# Minibinder variants against a GNAT family acetyltransferase

The target is an acetyltransferase (GNAT) family protein.

Target sequence: MSTRPDAGPPPRPRPGPRLRPAVPGDAEALAHLHLDVWEDAYTGLMPTHVLTERRRAADARVEQWRHILTQRAAAGVDPDPVLLAEDASGLLGFGSALPRRDADEDLPPVELTALYVRARCWGTGLGHRLLVAALGDRAAYLWVLAGNGRAIGFYGRQGFALDGAVDDSDPHGRHLRMVRR

Starting binder sequence: MRLEAYERLFDSPLEVQESFFRLVAALDFASEGAREAALELLEELIRERDPEGLYRFFRKYIYFRHVV

Predicted complex (target, then binder):
């Protein structure tokens, strides 16, 4: 009769990814997560050279993230921090919102500026968890690449709808606005 | 509005200010003219010590605009 467990505790569910606010020390990992998700989501939707050139500019992306996170930390309490999802393998996604940047005052006052999830986590509910953590049930708007049917379908299920606005100013693709009221 | 962090930029060492110009210069722009205009605006905002203008600049160019 040994210490061998014969009836250990019932299997518990594996813990899901943890959500937490990003801090400035996360900048490098966030930049690489951002690049990885661009490649996952945009392969076939943008020319390959666009994604390759974004990867070549990884140092600028790290500095961009470092500035964002440092400015938010220096401002004191941040009611809408950049949120990370992570597990033992590393970062899995992030979400971010800001006050409305578009001049259209009929829009909700909140813009979802980013929601990125690694492809292996699509369809697991992680995108929904990040959206709820970033926005709750607030009205908001967002811009999404035309032709990204996976993302448009996801936001549609969260209550967003295309409002007909189009942005052609990005040289890497047309973007469509979606609004949730 | 959170302007204190932007006000600290005006008093930052020159190396920190120059890294911010290098960051902006490395971003994607529709044309070289657009990049030059953004860099000239940034220079003006720092020279004028305009924290509200710098906040709007940061929101326009540094924060991400598109979900995936």
């Amino acid at each position: 009769m040994s210490t061998r467990p014969d009836a250990g505790p019932p299997p518990r569910p594996r813990p899901g990814p943890r959500l937490r606010p990003a801090v400035p020390g996360d900048a490098e990992a966030l930049a690489h997560l951002h690049l990885d998700v661009w490649e996952d989501a945009y392969t076939g939707l943008m020319p390959t050279h666009v994604l390759t050139e974004r990867r070549r500019a990884a140092d600028a992306r790290v500095e961009q993230w470092r500035h964002i996170l440092t400015q938010r930390a220096a401002a004191g309490v941040d009611p809408d921090p950049v949120l990370l999802a992570e597990d033992a393998s590393g970062l899995l996604g992030f979400g971010s919102a800001l006050p409305r940047r578009d001049a259209d005052e009929d829009l909700p006052p909140v813009e979802l500026t980013a929601l990125y999830v690694r492809a292996r986590c699509w369809g697991t509910g992680l995108g929904h968890r990040l959206l709820v953590a970033a926005l709750g049930d607030r009205a908001a708007y967002l811009w999404v690449l035309a032709g990204n049917g996976r993302a448009i379908g996801f936001y549609g299920r969260q209550g967003f709808a295309l409002d007909g606005a189009v942005d052609d100013s990005d040289p890497h693709g047309r973007h469509l606005r979606m609004v949730r009221r | 509005m959170r302007l204190e962090a932007y006000e600290r930029l005006f008093d930052s060492p020159l190396e920190v200010q120059e890294s911010f110009f290098r960051l902006v210069a490395a971003l994607d722009f529709a044309s070289e003219g657009a990049r030059e205009a953004a860099l000239e605006l940034l220079e003006e905002l720092i020279r004028e010590r305009d924290p509200e203008g710098l906040y709007r600049f940061f929101r326009k160019y540094i924060y991400f605009r598109h979900v995936v």

All structures and effects on binding described here are computed predictions, not laboratory measurements.

## Step 1: R59H + H66A

R59H + H66A ranks far lower than the starting design, which remains the incumbent. Before the swaps, binder R59 in helix 4 hydrogen-bonds to the backbone of target P99 and R100. Binder H66, in the C-terminal tail, lies against target D170 and hydrogen-bonds to H175. The variant cannot be placed reliably on the target. Losing these side-chain interactions is a plausible cause, although the two swaps cannot be judged separately.

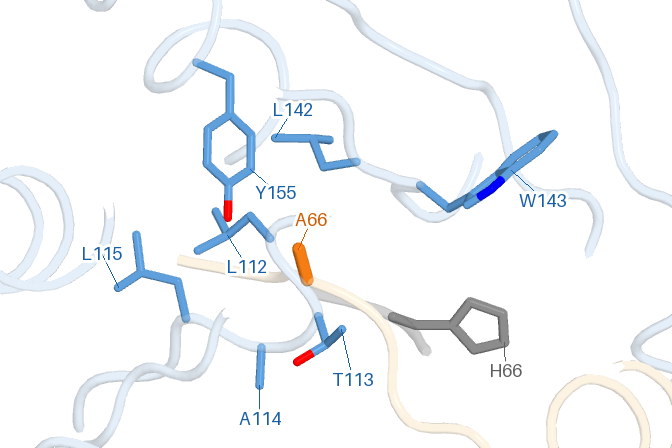
Binder H66A, with the old side chain gray, the new one orange and target residues, including T113, L115 and W143, blue. Dashes in these pictures mark polar contacts in a single prediction; the description keeps to bonds found in a majority of the models.

## Step 2: M1G

M1G leaves the ranking essentially unchanged and is not retained. The binder's N-terminal methionine has no stable target contact, and glycine only grazes target A75. Binder R2 loses its contact with A75, and binder R65 its salt bridge to target D167, suggesting that neither interaction matters much.

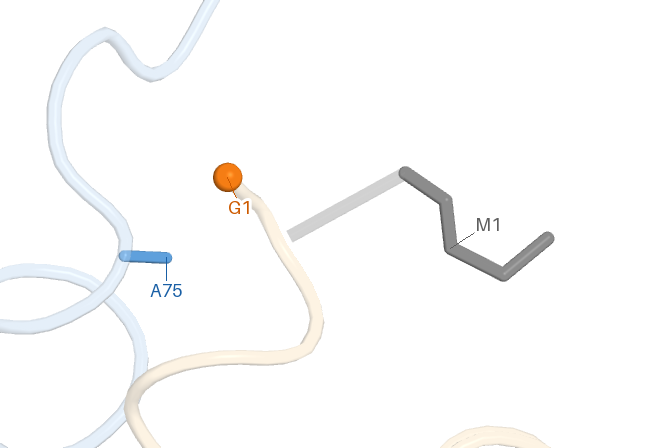
Binder M1G near target A75, with the old binder superimposed on the new pose.

## Step 3: L23V

With L23V, the design ranks far higher and becomes the incumbent. Leucine in binder helix 2 rests against target E63, Q64 and H67, whereas the shorter valine meets only E63 and Q64. Binder S19 gains a hydrogen bond to H67, and binder R22 a salt bridge to E63. Less bulk may let the two helices settle so that these polar groups meet.

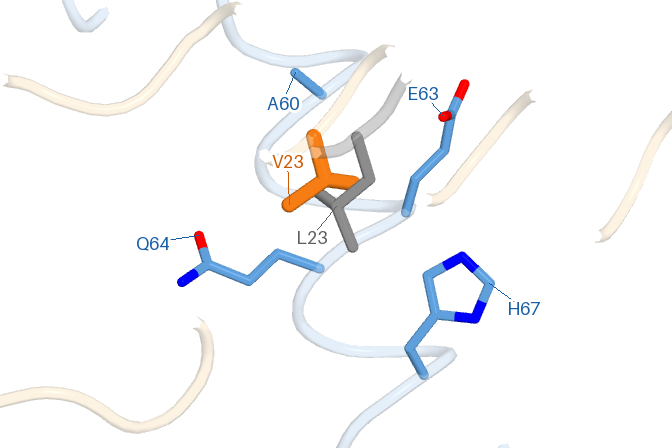
Binder L23V beside target A60, E63, Q64 and H67.

## Step 4: S19A

S19A ranks far lower and is discarded. Alanine lacks the hydroxyl through which this helix 2 serine bonds to target H67, and it makes no lasting contact of its own. The salt bridge from binder R22 to target E63 also disappears, while binder Y63 regains a backbone hydrogen bond to target R101. The serine bond appears to be an important anchor.

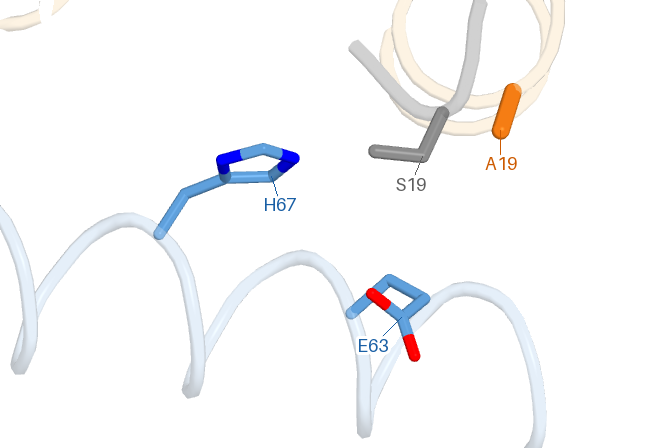
Binder S19A beside target E63 and H67.

## Step 5: A5Q + R65V

The pair A5Q + R65V ranks far lower, so the incumbent stands. Binder A5 in helix 1 fits against target Q71 and A74, while tail residue R65 only brushes target R101, E111, T113 and W143. No dependable bound arrangement emerges for the variant. Glutamine might crowd the target helix, or branched valine might distort the tail, but neither explanation is isolated.

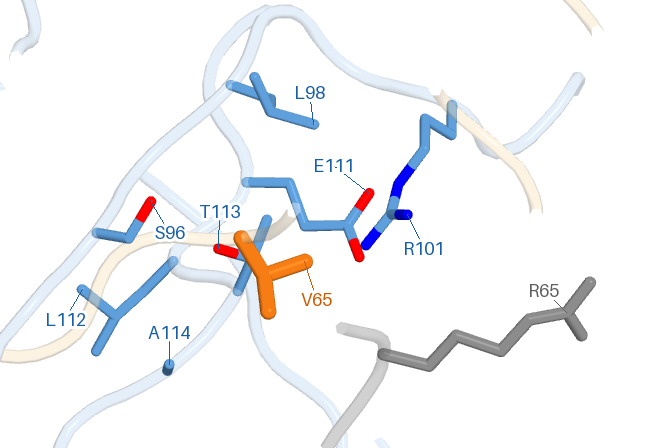
Binder R65V near target R101, E111 and T113, with the variant superimposed on the earlier pose.

## Step 6: L9F + F64P

L9F + F64P ranks higher, and both swaps join L23V in the incumbent. In binder helix 1, L9 has no persistent contact, whereas F9 lightly touches target H67 and Q71. In the tail, F64 contacts target H34, Q64, W65 and I68. Proline instead sits against W65 and A114, preserving the backbone hydrogen bond to target R101. Binder A5 gains contact with target A75, and binder R22 loses its salt bridge. Proline's constrained backbone may steady the tail, though either swap could account for the gain.

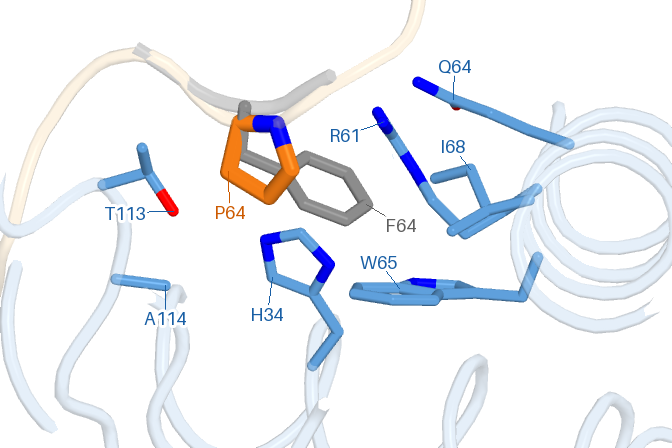
Binder F64P among target H34, Q64, W65, I68 and A114.

## Step 7: A26V + V68R

A26V + V68R ranks far lower than the incumbent and is dropped. Valine at binder position 26, in helix 2, turns a marginal contact with target A60 into packing against A57 and A60. At the tail's tip, arginine keeps the backbone pairing with target L115 and the contact with Y116, but loses A41 and Y42. It also brings a positive charge close to target R150. Repulsion and lost nonpolar contact are likely liabilities, although A26V may contribute.

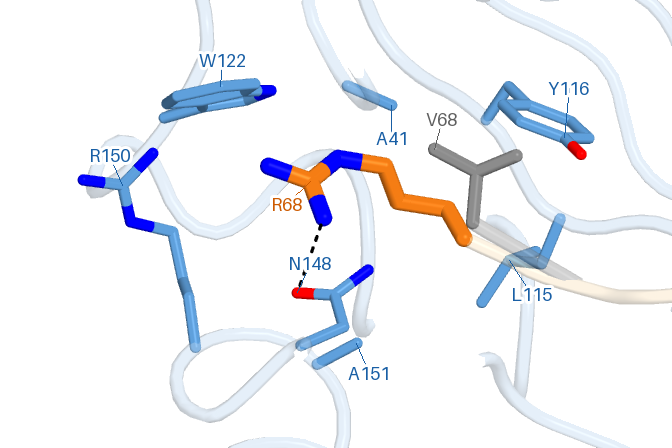
Binder V68R among target A41, L115, Y116 and R150.

## Step 8: S19H

The S19H variant ranks far lower, and serine stays. In the incumbent, binder S19 hydrogen-bonds to target E63 and H67. Histidine leans against E63 and makes neither bond. Contacts from binder A5 to target A75 and binder H66 to target D170 also vanish. Together with S19A, this suggests that the site needs a side chain that is both small and able to hydrogen-bond.

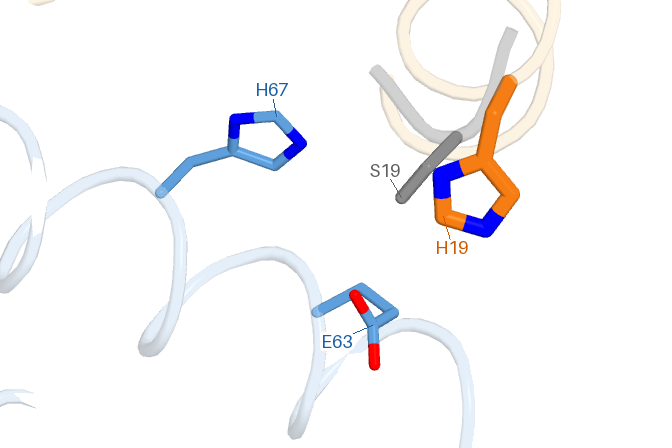
Binder S19H beside target E63 and H67.

## Step 9: F29V

F29V ranks about level with the incumbent and is not adopted. Both side chains at this binder loop position only skim target P171, so the aromatic ring seems to add little to the interface.

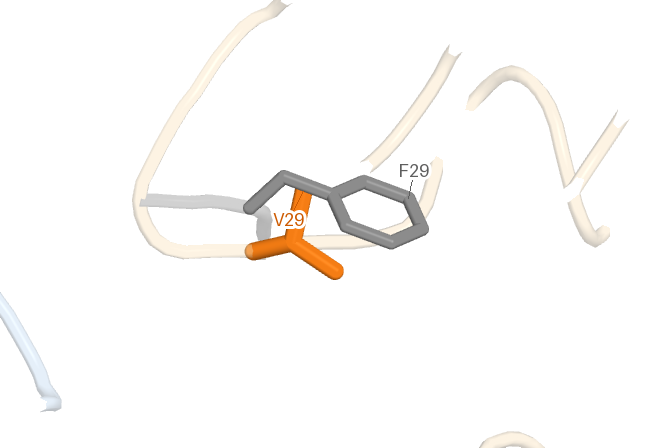
Binder F29V, with no target residue close enough to be drawn.

## Step 10: F58S

F58S ranks lower and is set aside. The phenylalanine in binder helix 4 covers target H67, I68 and Q71, while serine scarcely reaches H67. Binder S19 also loses its hydrogen bond to H67. The ring may both fill space against the target helix and support that neighboring bond.

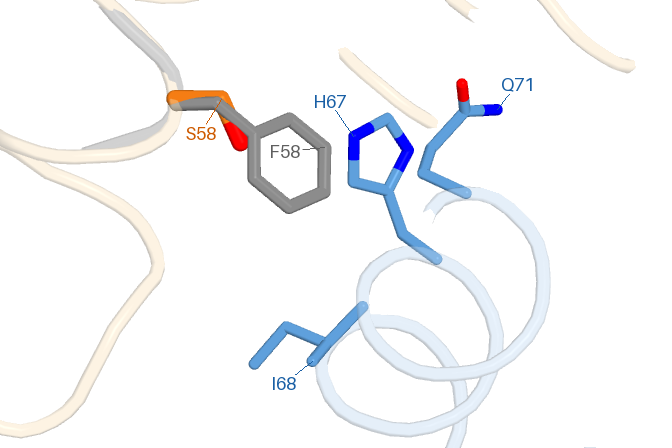
Binder F58S facing target H67, I68 and Q71.

## Step 11: R8W

With R8W, the design ranks lower, leaving the incumbent in place. Arginine in binder helix 1 hydrogen-bonds to the backbone of target A74. Tryptophan trades that bond for one to target Q71 and lies across T70, Q71 and A74. The broader contact brings no benefit, and the contacts alone do not explain the decline.

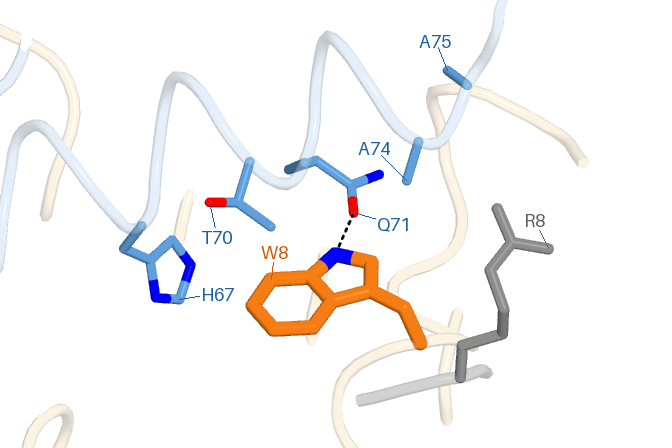
Binder R8W near target T70, Q71 and A74.

## Step 12: F58N

F58N ranks far lower and is rejected. The swap removes the binder ring that covers target H67, I68 and Q71, and the variant's position on the target becomes uncertain. As with serine, a smaller polar side chain appears unable to replace that broad hydrophobic surface.

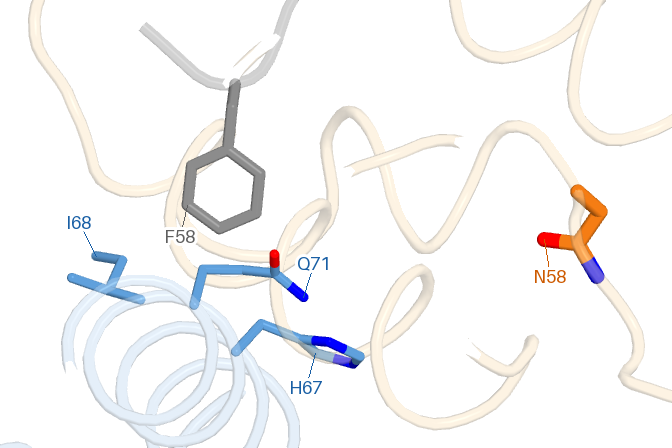
Binder F58N near target H67, I68 and Q71, with the variant superimposed on the earlier pose.

## Step 13: F20L

F20L ranks higher and is carried into the incumbent. Both residues in binder helix 2 contact target H67, but with leucine the binder backbone also hydrogen-bonds to it. Binder S19 loses its bond to target E63 while keeping the one to H67, and binder F58 loses contact with target I68. The smaller side chain may allow a better fit around H67 that outweighs these losses.

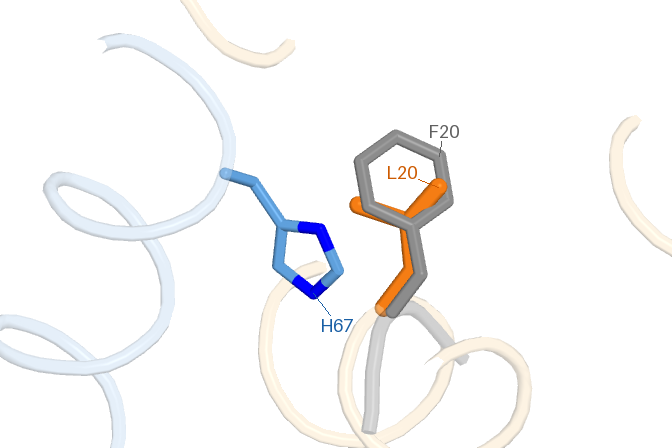
Binder F20L beside target H67.

## Step 14: Y6D + V68F

Y6D + V68F ranks far lower, and neither swap is kept. Tyrosine in binder helix 1 rests on target Q71, which aspartate hardly reaches. At the tail's tip, phenylalanine retains target A41, L115 and Y116, loses Y42 and extends to W122, N148 and R150. New hydrogen bonds form to target Y155, Y42 and Q71. Lost tyrosine packing, an oversized terminal residue or both could explain the result.

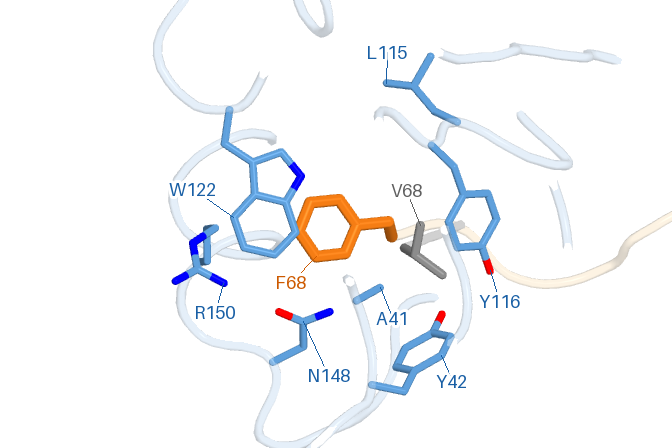
Binder V68F among target A41, Y42, Y116, W122, N148 and R150.

## Step 15: V23A + L27F

V23A + L27F ranks about the same, so the incumbent is unchanged. Alanine in binder helix 2 preserves valine's contacts with target E63 and Q64. In the following loop, phenylalanine meets Q64 more fully than leucine does. Binder Y6, V16 and S19 gain hydrogen bonds to target Q71, H67 and E63, respectively, and it is unclear why these bring no advantage.

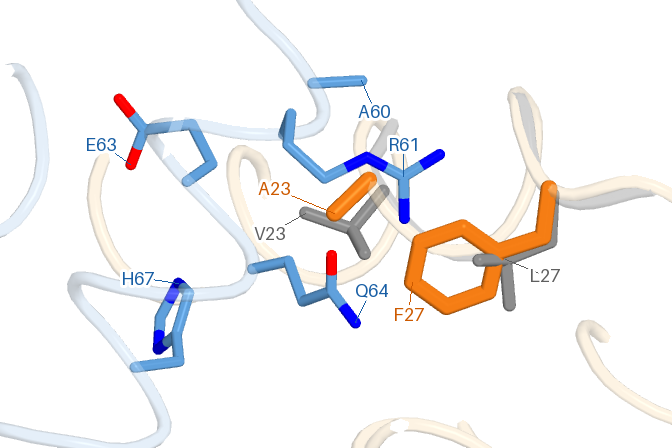
Binder V23A + L27F near target A60, E63, Q64 and H67.

## The resulting design: L9F + F20L + L23V + F64P

The best design overall is the incumbent from step 13. It ranks far higher than the start, and its interface is predicted with confidence.

Final binder sequence: MRLEAYERFFDSPLEVQESLFRVVAALDFASEGAREAALELLEELIRERDPEGLYRFFRKYIYPRHVV

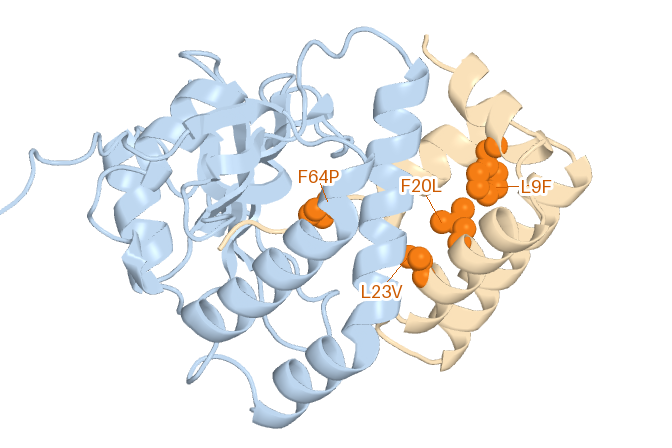
The whole final complex, with the target pale blue, the binder pale orange and side chains that differ from the start as orange spheres.

## What the predictions favor

Along the target helix from E63 to A75, the predictions favor a close fit around H67. On the binder, this means a small hydrogen-bonding serine at 19, leucine over phenylalanine at 20, compact valine at 23 and a hydrophobic ring at 58. Alanine at 23 is tolerated alongside L27F. Binder A5, Y6 and R8 meet the far end of that helix.

In the modelled complex, binder R59 bonds to the target loop at P99 to R101, and binder I62 and Y63 cover target I68. The tail then places P64 against target W65, H66 against target D170 and H175, and two small hydrophobic residues, V67 and V68, in backbone pairings with target W143 and L115.

The predictions argue against alanine or histidine at binder position 19, small polar residues at 58 and tryptophan at 8. Less certainly, because they occur only in pairs, a positive or bulky residue at 68 and the swaps A5Q, Y6D, R59H, R65V and H66A are also disfavored.